Mutating a nanobody against a BolA/IbaG family protein

The target was a BolA/IbaG family iron-sulfur metabolism protein from Betaproteobacteria.

Target sequence: MTSNDIKQSIIEKLECEFVEILGEDGAHFEGTIVSSLFEGLNRVKQHQLVFNALGDKMKSDIHALSMKTYTPNEWDQLKT

Starting nanobody, numbered sequentially along the chain: QVQLVESGGGLVQVGGSLRLSCVVSGSDSFYNKMGWYRQAPGKRREMVADISYRGTANYAGSVKGRFTISRDNAKKTSYLQMNNVKPEDTGVYYCRLYGREDYWGQGTQVTVSS

A model of the two together, with the target as the first chain:
Amino acid sequence: MTSNDIKQSIIEKLECEFVEILGEDGAHFEGTIVSSLFEGLNRVKQHQLVFNALGDKMKSDIHALSMKTYTPNEWDQLKT
Amino acid sequence: QVQLVESGGGLVQVGGSLRLSCVVSGSDSFYNKMGWYRQAPGKRREMVADISYRGTANYAGSVKGRFTISRDNAKKTSYLQMNNVKPEDTGVYYCRLYGREDYWGQGTQVTVSS
Repeated sequence: MTSNDIKQSIIEKLECEFVEILGEDGAHFEGTIVSSLFEGLNRVKQHQLVFNALGDKMKSDIHALSMKTYTPNEWDQLKT
Repeated sequence: QVQLVESGGGLVQVGGSLRLSCVVSGSDSFYNKMGWYRQAPGKRREMVADISYRGTANYAGSVKGRFTISRDNAKKTSYLQMNNVKPEDTGVYYCRLYGREDYWGQGTQVTVSS
């Protein structure tokens, strides 16, 4: 399993501005996901949308995925 | 390295049509949102349209109903179909690939003449 597999699974199912997945060991991944669908959702609900996009096979194959979720406005503010 | 190449710009008469293309190379990020922006002399660069990997498009109010954005994910290409063009559509049109860093093309000139 590669970071690109995870990225593709998310972005094919969830409307995103972008997805970045890093994971050199093939088991522990760090993700940054920016989507307007996160607006009005708390972090738990935002992460649930991402996990729902992954599907059952992907969930069982991923040992750990650490996520940072942002709305487009939140992301733009980080670019100060 | 990521490269965005716009094409299809040129001279077009008021009320005419023009199709712009943007080809992305050298990036796994071609799955990300793609956009078209434009800049007229003396004005700020403004969003024209964008489109997600899944095909959901958004448009600036000034072009809604006249322009259509599309993408061919297999060809890593975004298209902007410009119909019923007006003098105010004149400007340099830029392709954008969204990401942690945004990538921009060099631009293609569109000139609307009467």

All structures and effects on binding described here were computed, and none was measured.

1. The first round paired Y53L in CDR2 with G99R in CDR3, and was predicted to weaken binding greatly. The nanobody's Y53 had rested against I11 and E12 on a target helix, while G99 only grazed the target's F18 and W75. The mutant could not be placed reliably. Leucine may have covered the helix less well, or arginine may have been too large for the glycine's place. The starting design remained the parent sequence.

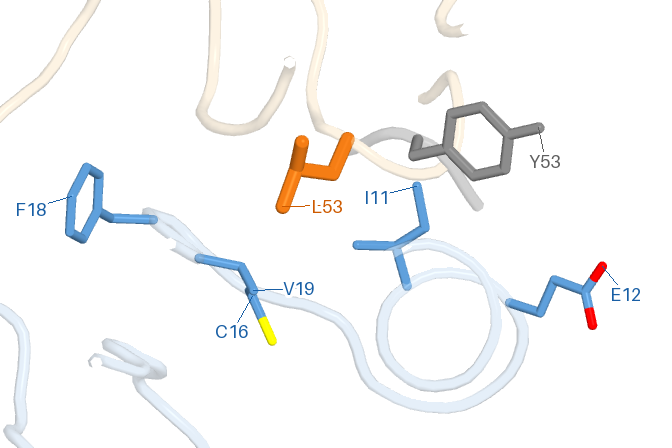
Y53L beside target I11, E12, C16, F18 and V19, with the old side chain gray, the new one orange and target residues blue. The close-ups each come from a single predicted structure, whose polar contacts are dashed; some don't hold up in repeat predictions, and the text doesn't count them.

2. Y31N in CDR1, together with Y98F in CDR3, weakened predicted binding sharply. Y31 had lain across the target's helical K7, Q8 and I11, and Y98 against its E17. No dependable complex emerged. A small polar asparagine would plausibly be a poor partner for I11, although the loss of the hydroxyl at 98 could also have contributed. Neither mutation was kept.

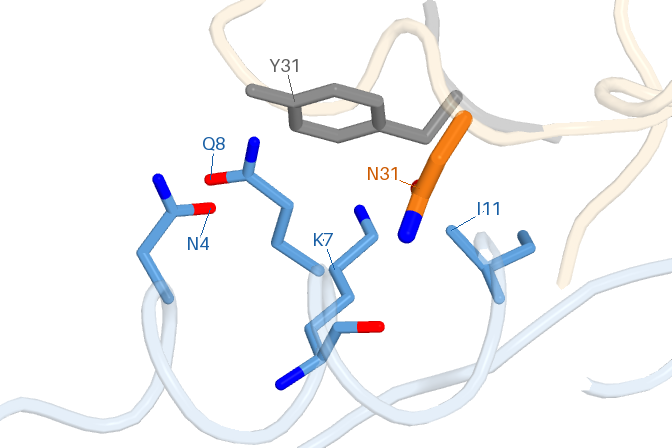
Y31N near target N4, K7, Q8 and I11, with the variant laid onto the parent's pose.

3. R100P, alone in CDR3, was predicted to weaken binding severely and was dropped. The arginine had formed a salt bridge with the target's E20, hydrogen-bonded to its T32 and leaned on its W75. Proline offers neither the charge nor the reach, and it constrains the backbone as well, any of which could explain why the mutant had no convincing bound position.

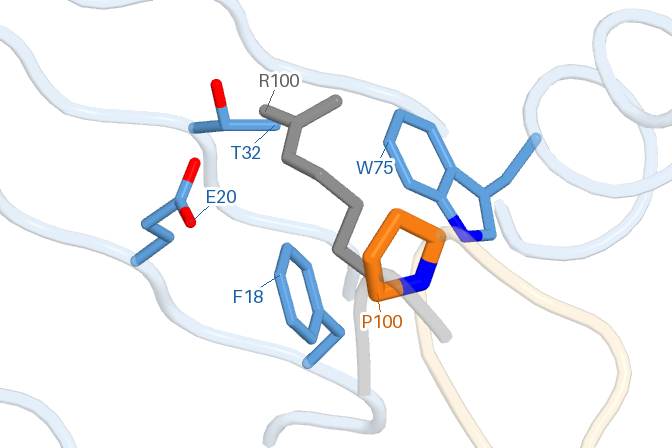
R100P with target F18, E20, T32 and W75.

4. R54Q in CDR2 and Y98R in CDR3 were together predicted to strengthen binding. Q54 gave up the arginine's salt bridge to target E15 and its contact with K13, but kept the hydrogen bond to the backbone of E12 and added one to that of I11. R98 still lay against target E17 and now formed salt bridges with both E17 and D76. It also sat near the positive K79 of the target, while the nanobody's R96 no longer did. Better charge pairing and backbone recognition were both plausible causes, and this round could not separate them. The double mutant became the parent sequence.

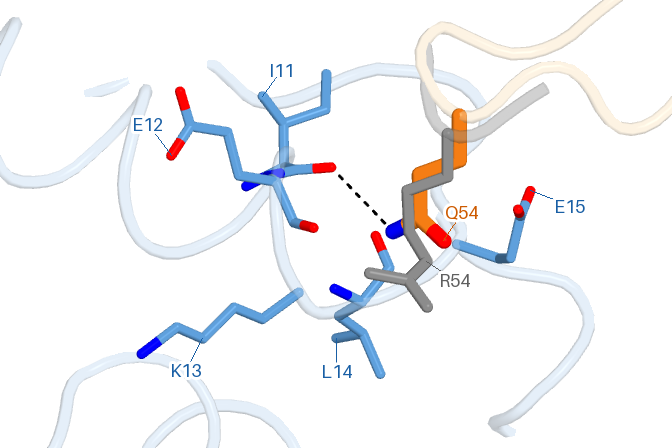
R54Q against the target stretch from I11 to E15.

5. Combining N32Y in CDR1 with Y53D in CDR2 weakened modelled binding greatly, and the parent sequence stood. N32 had touched the target's F18 and hydrogen-bonded to the backbone of V19, a close approach that a bulky tyrosine might not manage. Aspartate at 53 would bring a negative charge toward the target's hydrophobic I11 and acidic E12. Both explanations were inferences, since the mutant's placement was uncertain.

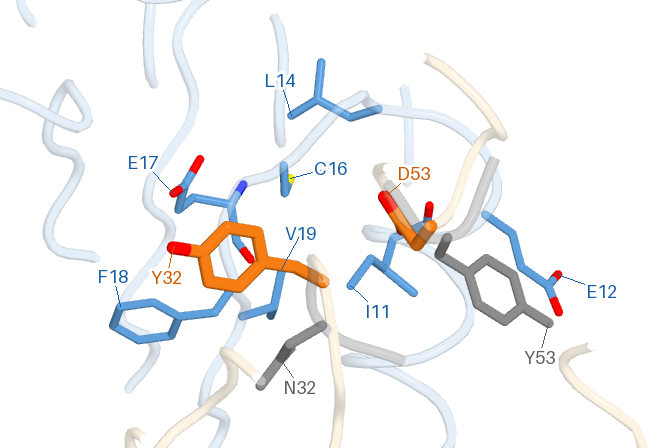
N32Y and Y53D overlaid on the parent's pose, near target residues including I11, E12, F18 and V19.

6. K33Y in CDR1 was predicted to weaken binding and was not carried forward. The backbone-to-backbone hydrogen bond with E17, on a target strand, survived, and the tyrosine lay against the target's C16 and E17. The nanobody's R98 also gained contact with target F18. However, the lysine's salt bridge to E17 was gone, which suggested that charge pairing here was worth more than the added packing.

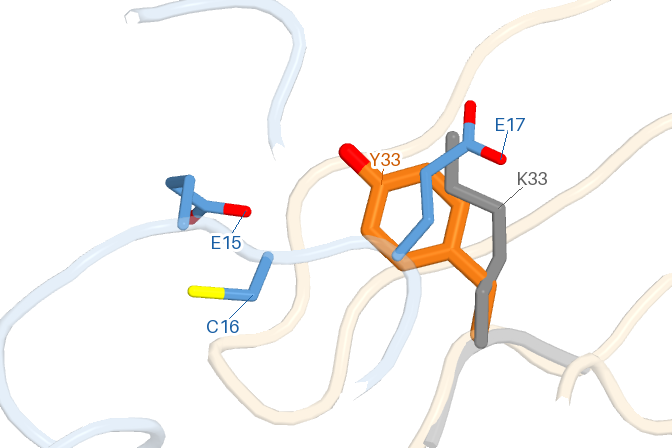
K33Y beside target E15, C16 and E17.

7. With Y31W in CDR1 and T56S in CDR2, predicted binding weakened markedly. In the parent sequence, Y31 contacted target Q8 and I11, and T56 hydrogen-bonded to target E15. Neither replacement held a consistent contact with the target, even though serine retains a hydroxyl. Tryptophan may have been too large to sit against the helix, but it was not tested alone. Both mutations were discarded.

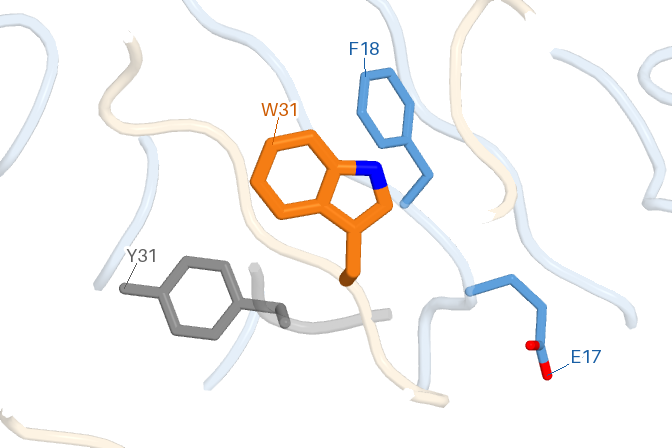
Y31W with target E17 and F18, the parent nanobody laid onto the new pose.

8. The charge reversal R98E in CDR3 was predicted to weaken binding greatly. E98 did find partners on the target, forming a salt bridge with K79 and a hydrogen bond with W75. But the arginine's bridges to E17 and D76 disappeared, and the new carboxylate sat close to D76. Elsewhere, the nanobody's K33 lost its bridge to target E17, and its R96 again approached K79. New contacts from G99 to target K79 and from R100 to target F18 evidently did not compensate. The acidic neighbors seemed to matter most here, and R98 stayed.

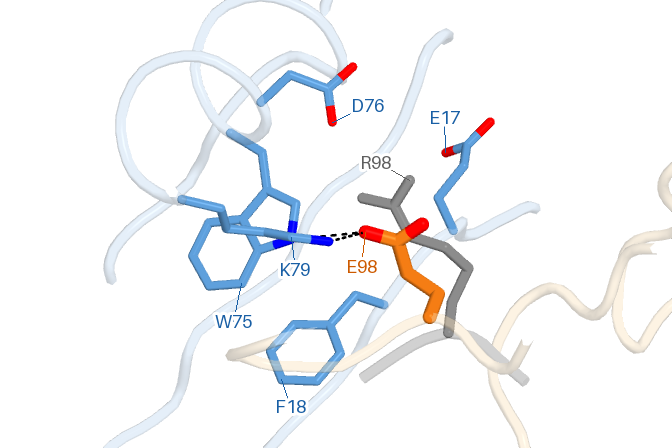
R98E among target E17, F18, W75, D76 and K79.

9. Y53K in CDR2 came with R100M in CDR3, and the pair substantially weakened computed binding, leaving no trustworthy model of the complex. Methionine might still lie against target W75, but could not reproduce the arginine's salt bridge to E20. Lysine at 53 might in principle pair with target E12, yet lacks the flat ring that had covered I11. The parent sequence was retained.

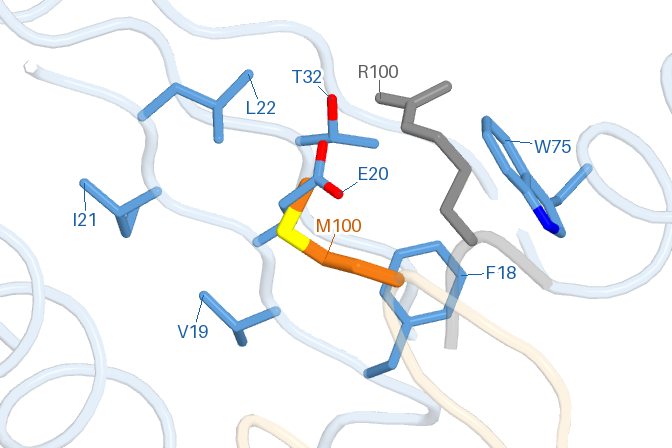
R100M superimposed on the parent's pose, with target residues including F18, E20, T32 and W75.

10. D28E in CDR1 plus R100G in CDR3 was predicted to weaken binding severely, and was set aside. D28, whose backbone had hydrogen-bonded to target K7 in the starting design, by now only brushed N4 and K7. Glycine at 100 removed the entire side chain that had engaged the target's E20, T32 and W75. That seemed the likelier cause, though the paired mutations and an unresolved binding position left it unproven.

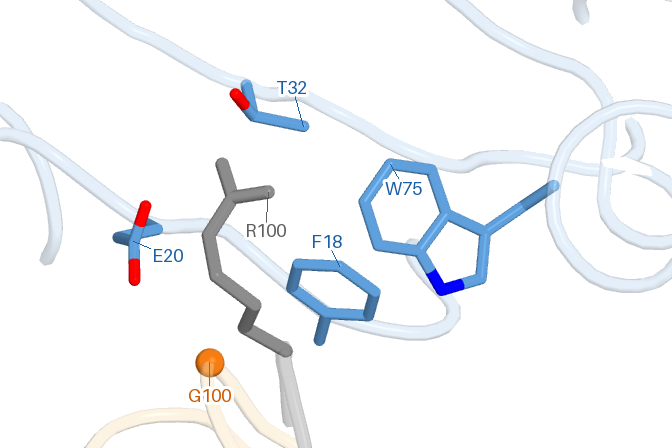
R100G laid onto the parent's pose beside target F18, E20, T32 and W75.

11. R100H, as a single CDR3 mutation, weakened predicted binding by a wide margin and was rejected. Histidine can form hydrogen bonds and stack on aromatic rings, but it is shorter than arginine and mostly uncharged at neutral pH. It probably could not pair with target E20 while also reaching T32 and W75, although no reliable structure was available to show this.

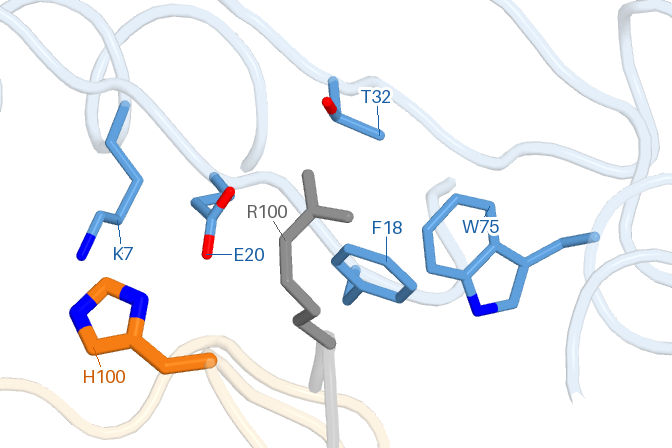
R100H in the parent's pose, with target K7, F18, E20, T32 and W75.

12. S52W in CDR2 and R98K in CDR3 were jointly predicted to weaken binding greatly. The small S52 had hydrogen-bonded to E15 in a target loop, where tryptophan may not have fitted. Lysine preserved the charge at 98, but lacks the broad guanidinium group that had spanned target E17 and D76. The mutant found no well-defined position, so the contacts could not apportion the loss. Neither mutation went forward.

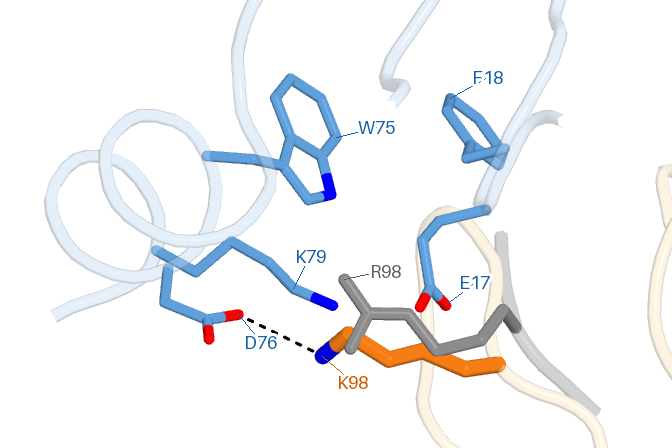
R98K with target E17, F18, W75, D76 and K79.

13. Y31L in CDR1 was predicted to strengthen binding. Where the parent's tyrosine had contacted target Q8 and I11, leucine touched K7 as well. A compact, branched hydrophobic residue seemed to suit the surface formed by I11 and the aliphatic parts of K7 and Q8. This was consistent with the losses in the pairs containing polar asparagine or bulky tryptophan at 31. Here the gain belonged to one mutation, and L31 joined Q54 and R98 in the parent sequence.

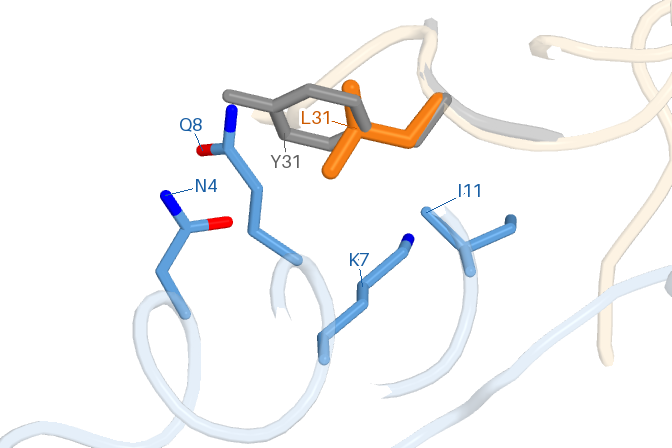
Y31L against target N4, K7, Q8 and I11.

14. Introducing N32K in CDR1 and R100Y in CDR3 weakened modelled binding sharply. In the new parent sequence, N32 hydrogen-bonded to target K7 in addition to its contacts with F18 and the V19 backbone, so a lysine there risked repulsion from K7. Tyrosine at 100 offered a ring for target W75 but no charge for E20. The mutant's bound arrangement remained uncertain, and the pair was dropped.

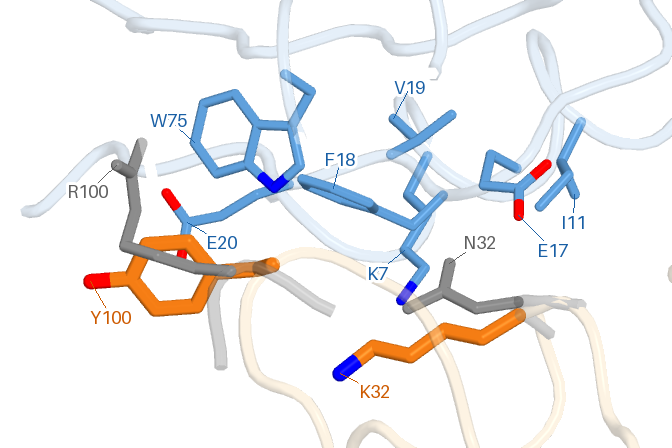
R100Y and N32K overlaid on the parent's pose, near target residues including K7, F18, V19, E20 and W75.

15. N32D alone, in CDR1, was predicted to weaken binding greatly and was not kept. Aspartate is nearly the same size as asparagine, but its charged side chain cannot donate a hydrogen bond. Although it might have attracted target K7, no credible complex resulted. The likely reading was that the site beside the target's F18 and V19 backbone needed a neutral amide able to both donate and accept.

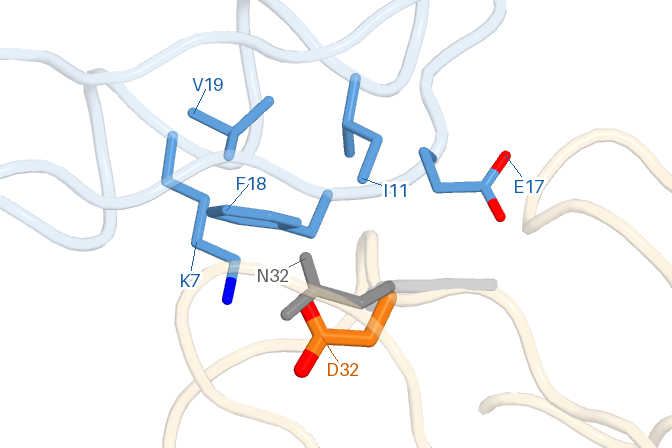
N32D laid onto the parent's pose, with target K7, I11, E17, F18 and V19.

16. When N32D in CDR1 was combined with R98N in CDR3, predicted binding weakened severely, and the parent sequence was unchanged. A short, neutral asparagine could not replace the arginine's salt bridges to target E17 and D76. However, N32D had been enough by itself to cause a large loss, and with no settled placement for this mutant, little could be learned about position 98.

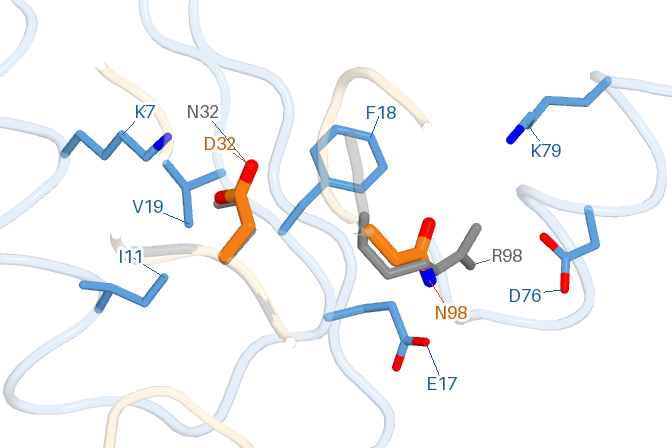
R98N and N32D superimposed on the parent's pose, with target residues including K7, E17, V19, D76 and K79.

17. R100H in CDR3, now in the presence of L31, was again predicted to weaken binding greatly and was discarded. The parent's R100 still engaged target E20, T32 and W75, whereas the histidine mutant could not be positioned with any certainty. The improvement in CDR1 had apparently not made this arginine dispensable.

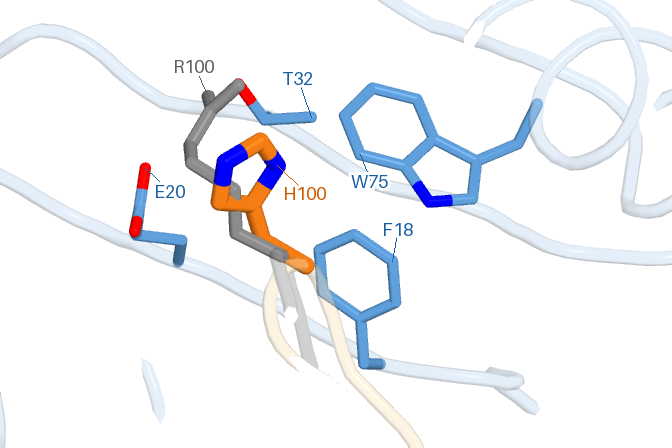
R100H placed in the parent's pose beside target F18, E20, T32 and W75.

The best design was the one from round 13, carrying Y31L, R54Q and Y98R. It was predicted to bind much more strongly than the starting nanobody, and its interface was modelled with moderate confidence.

Final sequence: QVQLVESGGGLVQVGGSLRLSCVVSGSDSFLNKMGWYRQAPGKRREMVADISYQGTANYAGSVKGRFTISRDNAKKTSYLQMNNVKPEDTGVYYCRLRGREDYWGQGTQVTVSS

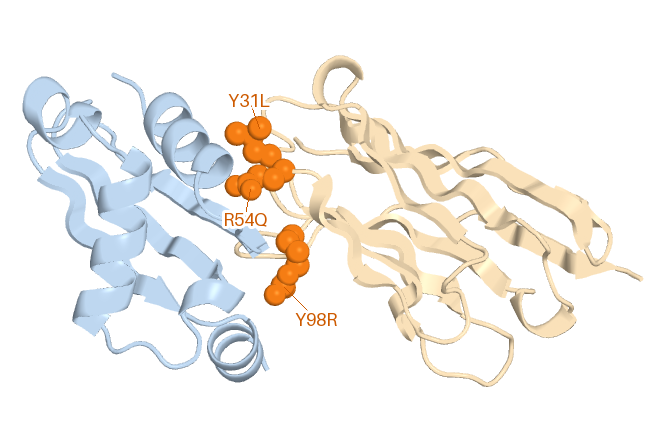
The whole final complex, with the target pale blue, the nanobody pale orange and the side chains of L31, Q54 and R98 as orange spheres.

Against this target, the predictions favored positive side chains facing the acidic residues. The nanobody's K33 paired with target E17, R98 with E17 and D76, and R100 with E20 while also engaging T32 and W75. Replacing any one of these on its own weakened predicted binding, and every variant lacking R100 fared much worse. The nanobody's D102 supplied a negative partner for target K79, though it was never varied. Positive charge was not needed everywhere, since the best design had a neutral Q54 bonding to the target's backbone at I11 and E12.

On the target helix around I11, the predictions favored hydrophobic cover, with leucine at nanobody position 31 and tyrosine retained at 53. They favored asparagine at 32, between the target's K7 and its V19 backbone. The small hydroxyl residues S52 and T56 served target E15, though these and Y53 were changed only in paired mutations, so their individual importance was less certain. The changes to avoid were an acid at 32 or 98, trading the charge at 33 for a ring, any loss of arginine at 100 and, more tentatively, tryptophan at 31 or 52.